# Tuning an antibody Fv against a putative Se/S carrier protein-like domain

The target was a putative Se/S carrier protein-like domain-containing protein from Petrotogaceae, and the sequence used may be just one domain of it. The site combined a largely hydrophobic stretch of strand with neighbouring helices and loops, including residues near both ends of the chain.

Target sequence: MSENLRTTLDLNEVIIITNYELIEAKKLLEKEKIFSKIFPAPKTVLEACSPVLMISNKDEKKVLKVFENNGIFYKTLIIEKNIIWELLKR

Starting Fv: VH: EVKLVESGGGLVQPGGSLKLSCATSGFTFSSYAMYWVRQNSEKRLEWVAFIRANGSEKFYADIVKGRFTISRDNAKNTLYLQMSRLKSEDTAMYYCTRNEDDNYYDEFFDYIFQDWGQGTLVTVSA VL: DIQMTQTTSSLSASLGDRVTISCRASQDVSLLLNWYQQKPDGTVKLLIFYANLLNSGVPSRFSGSGSGTDYSLTISNLEQEDIATYFCQQGLRLPVTFGGGTKLEIL

A model of the two together, with the target as the first chain:
Amino acid sequence: MSENLRTTLDLNEVIIITNYELIEAKKLLEKEKIFSKIFPAPKTVLEACSPVLMISNKDEKKVLKVFENNGIFYKTLIIEKNIIWELLKR
Amino acid sequence: EVKLVESGGGLVQPGGSLKLSCATSGFTFSSYAMYWVRQNSEKRLEWVAFIRANGSEKFYADIVKGRFTISRDNAKNTLYLQMSRLKSEDTAMYYCTRNEDDNYYDEFFDYIFQDWGQGTLVTVSA
Amino acid sequence: DIQMTQTTSSLSASLGDRVTISCRASQDVSLLLNWYQQKPDGTVKLLIFYANLLNSGVPSRFSGSGSGTDYSLTISNLEQEDIATYFCQQGLRLPVTFGGGTKLEIL
């Protein structure tokens, strides 16, 4: 088993964050080698169509530490067991 | 600074062959999926081929399947497009593009062409 | 295949103007819509991805909007360097497809 690799199927936590912070956050996570992807949020998560940042909940502590160290503010964290499946039906 | 430099274009007769190269620098080439996109004389952009970071999977537009082969040499930071049985409709400017950081086990890609080379012109004419 | 349509192939405007370039997909592309700028010398740059996220280094006078099948790129306070052709592209499915482009000229 590759301990250092995540895939899109491992993404199960949505970070609700402003569009400005979203791009910065994605770049910071890439620099720290933490897997994340930007996805359109499904209607079940957000009323308006808006991109969100997705991570693995197993990486949450590392992600929040990176955000804190770099002044990244987020609104909400949501763990959604089936969110990738809903995004892929689009 | 990300750099993508295409070469190998030229004039070739129908039925001929040509191999394009894209020399890269300024990023960890072996971590990125790579693409070829072309622009015809009517200025329409058309995706041609895509290859995963480790070279394990290759994908082609239907119009080039069986005639074109995308490949990469991660030790030389170079992407290739081998073109065979060229037709007049293959006349285009061919661009090398970089996509997102690629996970070997991931089946899902954001098809975003983040960085583009300057292009190399292929002309197929009798 | 998802067909991308830019019905306006050419557009003229004055310096300082605000222009909007439209793009329509044949089916819902769920914000997976990108915009590219091609300068007259052939140089291509990513401007906007995911419909409304500005790429690094792109001036804030560029913005994107839309959802579903209808998207647009807005350029405010036009500058001389904005003379270019603008392409939309859907990123939802292979084959990846582009709009036909909208050429912007400054009067």

Nothing here was measured: every structure and every effect on binding came from a computational prediction. Numbering runs sequentially along each chain and follows no antibody scheme. Each mutant was built on, and compared with, the best design so far, which I'll call the reference.

## The heavy-chain CDR3 and the light-chain loops

The first mutant was heavy-chain D106G + light-chain L54Y. D106, in CDR-H3, lay against target T7 and T8 and hydrogen-bonded to both the backbone and side chain of T8, while L54, in CDR-L2, only grazed target I23. On a quick pass, the prediction was that the pair hurt binding, and no reliable binding pose emerged. Glycine cannot make those side-chain hydrogen bonds, a plausible cause, though the bulky tyrosine could have contributed.

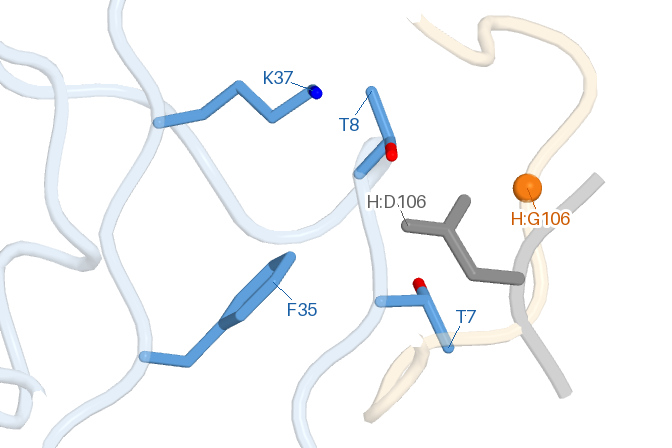
Heavy-chain D106G near target T7, T8, F35 and K37, with the old side chain gray, the new residue orange and the target's residues blue. Throughout, dashed lines are the polar contacts of just the one model drawn; the text goes by what most predictions agree on, which may be fewer bonds.

Next came heavy-chain D110S + light-chain N52G. D110 in CDR-H3 formed a salt bridge with target K37, and N52 in CDR-L2 hydrogen-bonded to target N19. Here's the deal with this mutant: it was predicted to bind worse. It could not be placed on the target with confidence. Each edit removed a polar contact, so either might have been responsible.

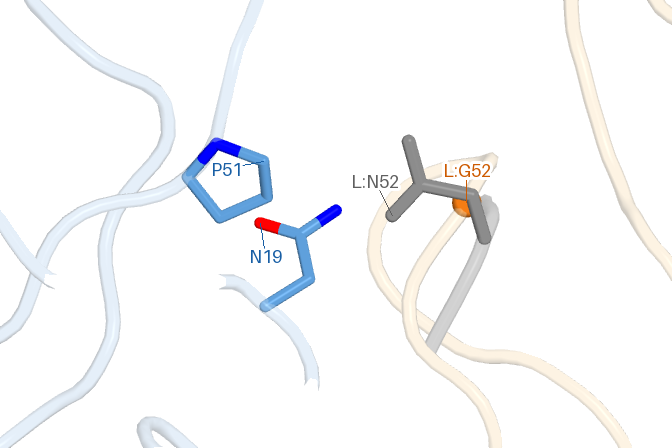
Light-chain N52G beside target N19 and P51.

Heavy-chain D106N changed only the aspartate that hydrogen-bonded to target T8. The computed verdict was detrimental, with the pose left uncertain. Asparagine is nearly the same size, but it drops the charge and swaps an acceptor oxygen for a donor group. That suggested the site needed the carboxylate itself, which would also fit the glycine result.

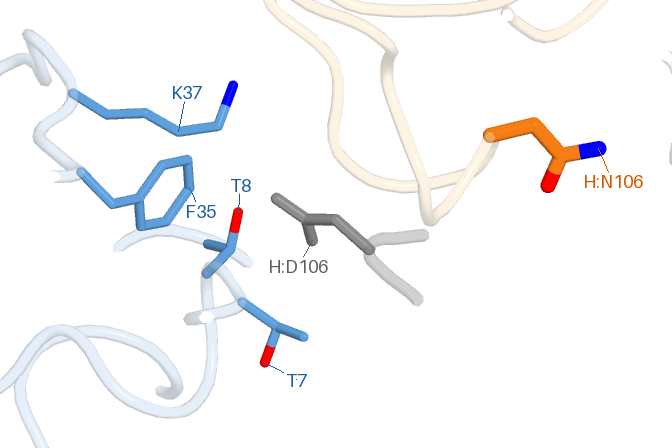
Heavy-chain D106N laid onto the earlier design's pose, with target T7, T8, F35 and K37.

Heavy-chain E100D + light-chain L31N + light-chain L54I spanned three loops. E100 in CDR-H3 paired with target K37, L31 in CDR-L1 rested on target P40, C49 and S50, and L54 brushed target I23. With these installed, the Fv was expected to be an inferior binder, and it had no convincing pose. A shorter acid may have struggled to reach the lysine, or a polar amide may have suited the proline and cysteine surface poorly.

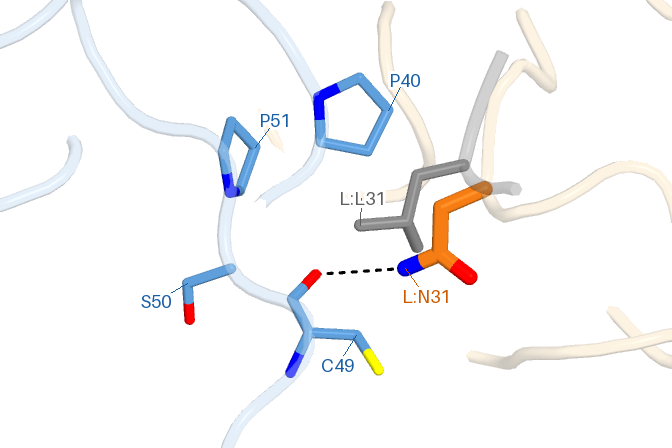
Light-chain L31N with target P40, C49, S50 and P51.

Light-chain L53I + S56D stayed within CDR-L2, where L53 nestled against target N19, I38 and P51 and S56 hydrogen-bonded to target K27. As for this pair, the modelled binding was looser, and no dependable pose came back. An aspartate near a lysine looks reasonable on paper, so perhaps isoleucine's branching close to the backbone was the trouble, but neither edit was tried alone.

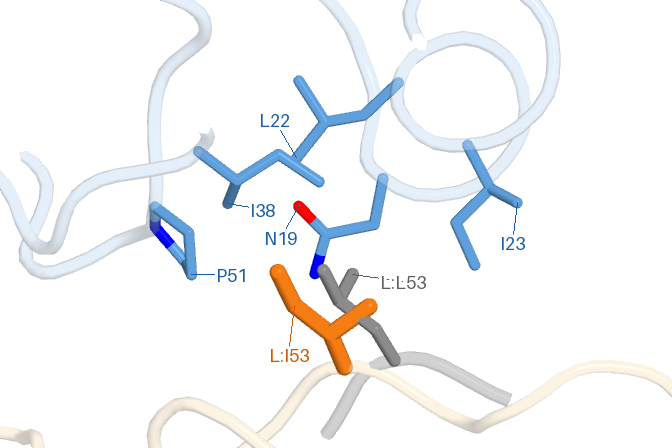
Light-chain L53I among target N19, L22, I23, I38 and P51.

## The light-chain face over the strand

Light-chain L32M + F49T + Y50R altered one substantial contact and two marginal ones. Y50 in CDR-L2 hydrogen-bonded to the backbone of target I38 and leaned on I38 and P51. L32 in CDR-L1 skimmed target R90, and framework F49 skimmed target I23 and I38. Predicted binding resembled that of the reference, which was kept.

The Fv sat differently, however. Light-chain M32 met target T7 and L9, R50 lay against target L9, W85 and L88, and T49 had no consistent partner. The tie therefore said little about whether arginine could do the tyrosine's original job.

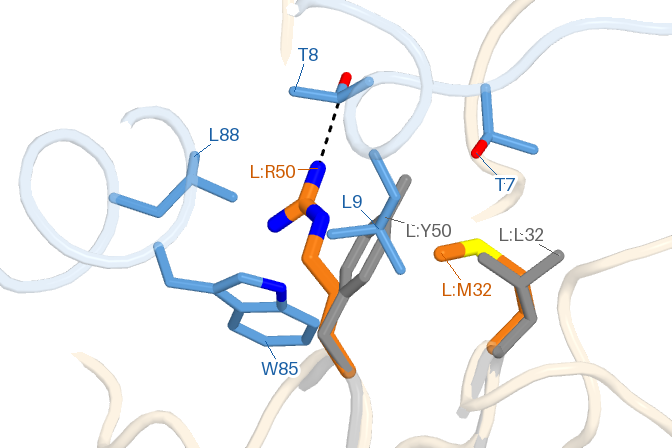
Light-chain Y50R and L32M, with the old binder laid onto the new pose, near target T7, T8, L9, W85 and L88.

In light-chain L31E + F49Y + L53V, the old leucines covered target P40, C49 and S50 (L31) and target N19, I38 and P51 (L53), with F49 at the margin. At a glance, the trio seemed to hurt predicted binding, and its placement was unresolved. Burying a charge is costly and valine reaches less far than leucine, so poorer hydrophobic packing was a reasonable guess.

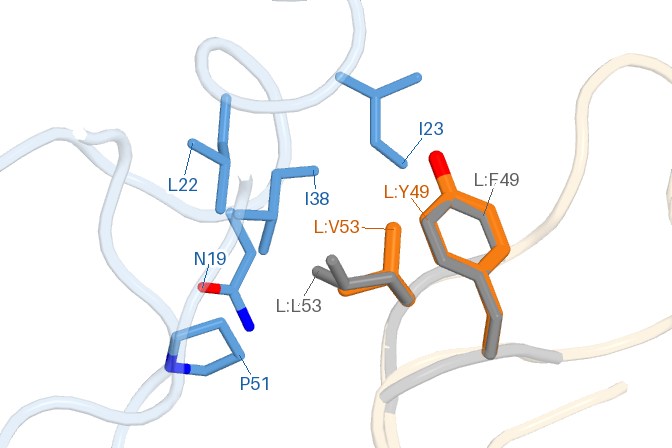
Light-chain L53V and F49Y laid onto the earlier design's pose, with target N19, L22, I23, I38 and P51.

Light-chain S30N + N52M replaced a CDR-L1 serine touching target R90 and the asparagine bonded to target N19. The story here was far better predicted binding, and this mutant became the reference.

Light-chain N30 now touched target P40 and hydrogen-bonded to target E86, while M52 lay across target S50 and P51. In the heavy chain, D110 gained a salt bridge and F109 a backbone hydrogen bond to target R90, although E100 lost its bridge to target K37 and D101 came near the like-charged target E30. Fuller coverage of the two prolines probably helped, but the credit belonged to the pair.

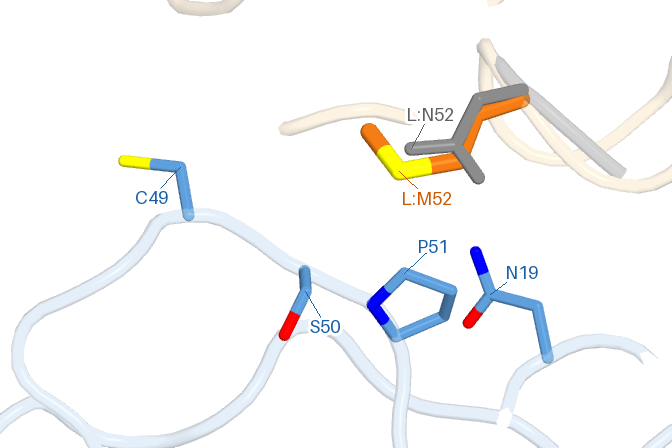
Light-chain N52M with target N19, C49, S50 and P51.

On that background came light-chain L31V + Y50F. L31 still covered target P40, C49 and S50, and Y50 now lay along target I38, F39 and P40 while keeping its bond to the I38 backbone. The predicted verdict was strongly detrimental, with no trustworthy pose. Both edits look conservative, but phenylalanine lacks the hydrogen-bonding hydroxyl and valine is a carbon short, and either loss could have mattered.

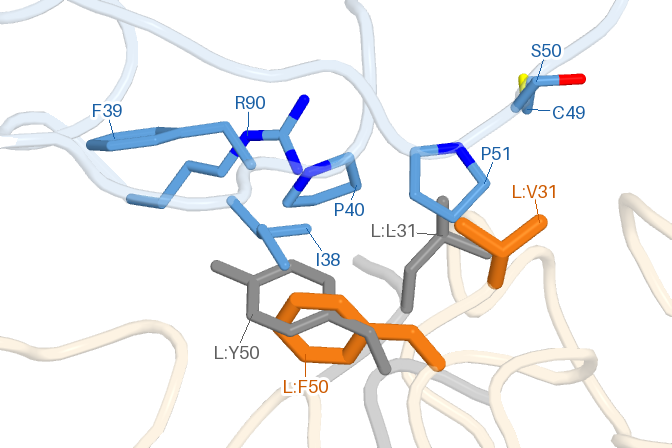
Light-chain Y50F and L31V with target I38, F39, P40, C49, S50, P51 and R90.

## CDR-H3, CDR-L1 and CDR-L3

Heavy-chain E107L changed a CDR-H3 residue with no lasting hold on the target. With leucine installed, the Fv was modelled as an equivalent binder, and the edit was not carried forward. The leucine found no partner either, which likely explained the tie. Heavy-chain D101 was no longer close to target E30, but this brought no evident benefit.

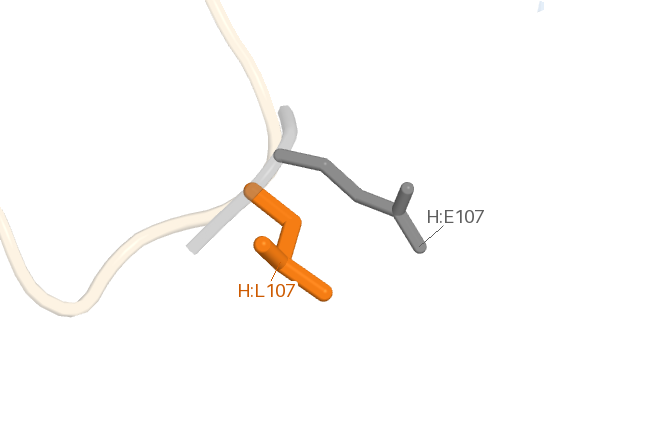
Heavy-chain E107L, with no target residue close enough to be drawn.

Heavy-chain F108P + light-chain L31H + light-chain L54F followed. The F108 ring sat against target T8, L9 and L87, L31 occupied the patch around target P40, and L54 just reached target I23. For this combination, computed binding was far looser, and no clear pose formed. Proline removes an aromatic contact and restricts the loop backbone, while histidine brings polarity to a packing position. Both were plausible culprits.

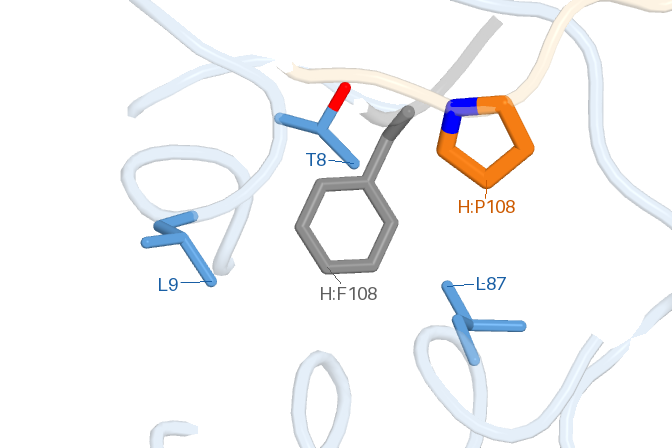
Heavy-chain F108P with target T8, L9 and L87.

In heavy-chain Y104W + light-chain L31I + light-chain L92F, Y104 had no regular target contact, L31 touched target P40, C49 and S50, and L92 in CDR-L3 touched target R90. Predicted binding surpassed that of the reference, so all three edits were kept.

Light-chain I31 held the old contacts and added target P51, F92 stayed on target R90, and L32 now pressed against target P40 and R90. Heavy-chain W104 still had no stable partner. Heavy-chain E100 regained target K37, it and D101 were clear of target E30, and D110 lost its bridge to target R90. Isoleucine may have fitted because it preserved leucine's size and hydrophobicity, unlike the other replacements at that position, though it was never tested alone.

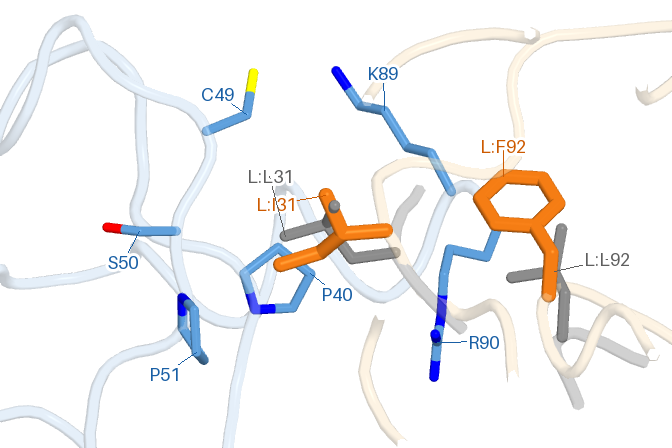
Light-chain L31I and L92F with target P40, C49, S50, P51, K89 and R90.

Heavy-chain F113L + light-chain F92L trimmed a CDR-H3 residue that made no persistent target contact and reverted the ring lying on target R90. A quick look at the prediction suggested a binding-neutral change, so the reference stood. Light-chain L92 still touched target R90, and heavy-chain L113 found no partner. One salt bridge replaced another, as heavy-chain D110 regained target R90 and E100 let go of target K37.

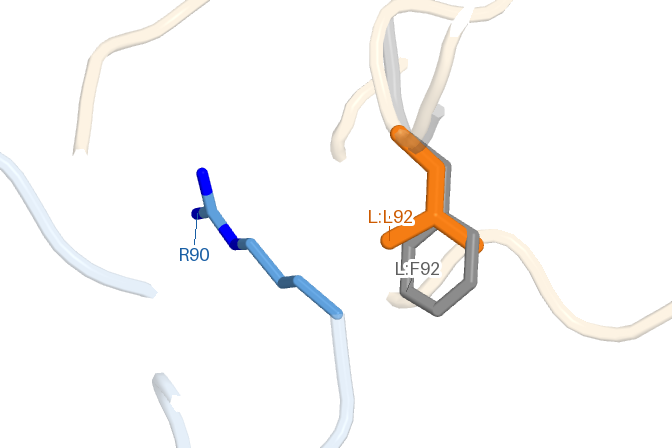
Light-chain F92L beside target R90.

Heavy-chain F113L was then tried alone, at that same non-contacting position. The upshot was better predicted binding, making this the new reference. L113 still did not engage the target, but light-chain F92 added target K89, while light-chain L53 lost target L22.

Direct contacts did not explain the gain, and an indirect effect on loop packing was only a possibility. Because this mutant differed from the previous one solely at light-chain 92, the comparison favored phenylalanine over leucine there, perhaps for its broader surface against the long lysine and arginine side chains.

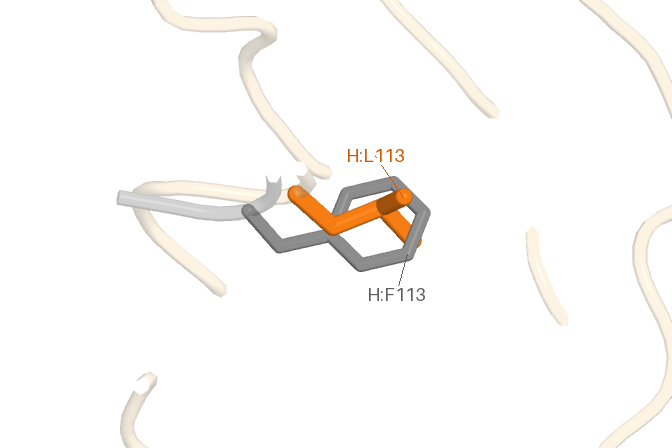
Heavy-chain F113L, with no target residue near enough to show.

## The target's C-terminal end and the strand backbone

Light-chain R93E reversed the charge of a CDR-L3 residue that hydrogen-bonded to the backbone of target K89. With it installed, the Fv was predicted to be a far inferior binder. E93 made no sustained contact, light-chain F92 lost target K89, and light-chain M52 lost target S50. An acid might look attractive near target K89 and R90, but the arginine was probably donating to a backbone carbonyl, which a carboxylate cannot do.

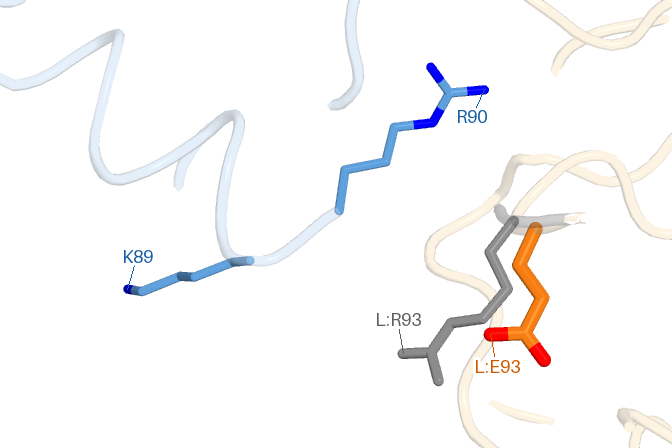
Light-chain R93E with target K89 and R90.

Light-chain Y50I replaced the tyrosine that spanned target I38, F39 and P40 and bonded to the I38 backbone. Regarding this edit, modelled binding was much looser. I50 touched only target I38, without the hydrogen bond, and heavy-chain F108 lost target T8, L9 and L87. New contacts elsewhere, including light-chain M52 on target N19 and L53 on target L22, did not compensate. The short, branched side chain apparently could not keep the Fv seated as before.

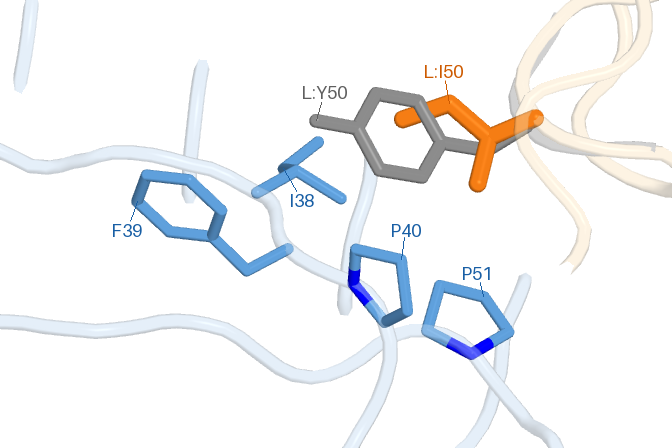
Light-chain Y50I with target I38, F39, P40 and P51.

Light-chain Y50M put a flexible side chain in place of that same strand-binding tyrosine. Its predicted binding trailed that of the reference. M50 covered target I38, F39, P40 and P51 but made no hydrogen bond. Among other shifts, heavy-chain F109 and light-chain F92 gained backbone hydrogen bonds to target R90, while heavy-chain D106 lost target T7 and light-chain L32 lost target R90. Broader packing may explain why methionine cost less than isoleucine, yet it apparently could not replace the ring and hydroxyl together.

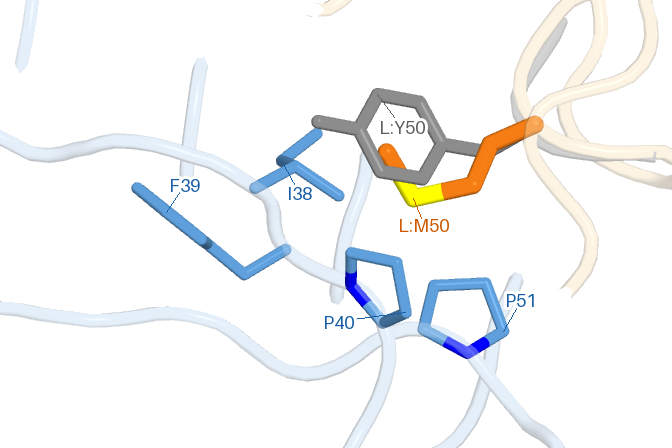
Light-chain Y50M with target I38, F39, P40 and P51.

## The whole interface

The best design was the one made by adding heavy-chain F113L alone. It carried heavy-chain Y104W + F113L and light-chain S30N + L31I + N52M + L92F. Its interface was modelled with confidence, and it was predicted to bind far better than the starting Fv.

Final Fv: VH: EVKLVESGGGLVQPGGSLKLSCATSGFTFSSYAMYWVRQNSEKRLEWVAFIRANGSEKFYADIVKGRFTISRDNAKNTLYLQMSRLKSEDTAMYYCTRNEDDNWYDEFFDYILQDWGQGTLVTVSA VL: DIQMTQTTSSLSASLGDRVTISCRASQDVNILLNWYQQKPDGTVKLLIFYAMLLNSGVPSRFSGSGSGTDYSLTISNLEQEDIATYFCQQGFRLPVTFGGGTKLEIL

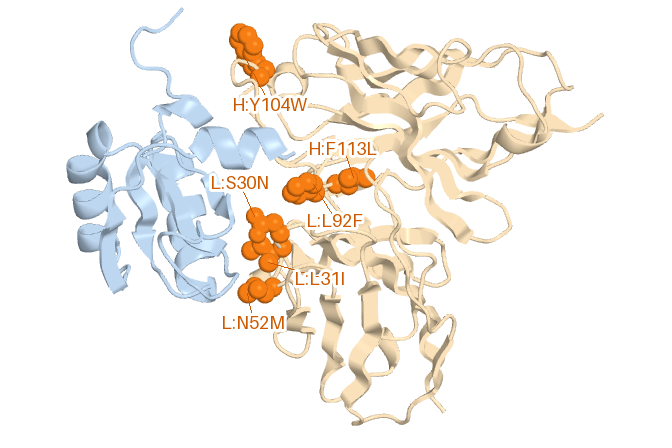
The whole final complex, with the target pale blue, the binder pale orange and the side chains that differ from the start as orange spheres.

So what did this target want? The predictions favored hydrophobic coverage of target I38, F39, P40 and P51, pinned by light-chain Y50 and its hydrogen bond to the strand backbone. Around it, they favored isoleucine or leucine at light-chain 31, leucine at 53, and the N30 and M52 pair, although that evidence came from combined edits. Near the target's N-terminus, they favored an aspartate at heavy-chain 106 to bond with target T8, and probably an aromatic ring at heavy-chain 108 against target L9 and L87. At target K89 and R90, they favored a ring at light-chain 92 and a hydrogen-bond donor, arginine, at 93. Away from the contacts, leucine was preferred to phenylalanine at heavy-chain 113.

The same predictions argued against neutralizing heavy-chain D106, reversing the charge of light-chain R93, or making light-chain Y50 aliphatic. More tentatively, they discouraged polar or smaller residues at light-chain 31, beta-branched ones at light-chain 53, and proline at heavy-chain 108.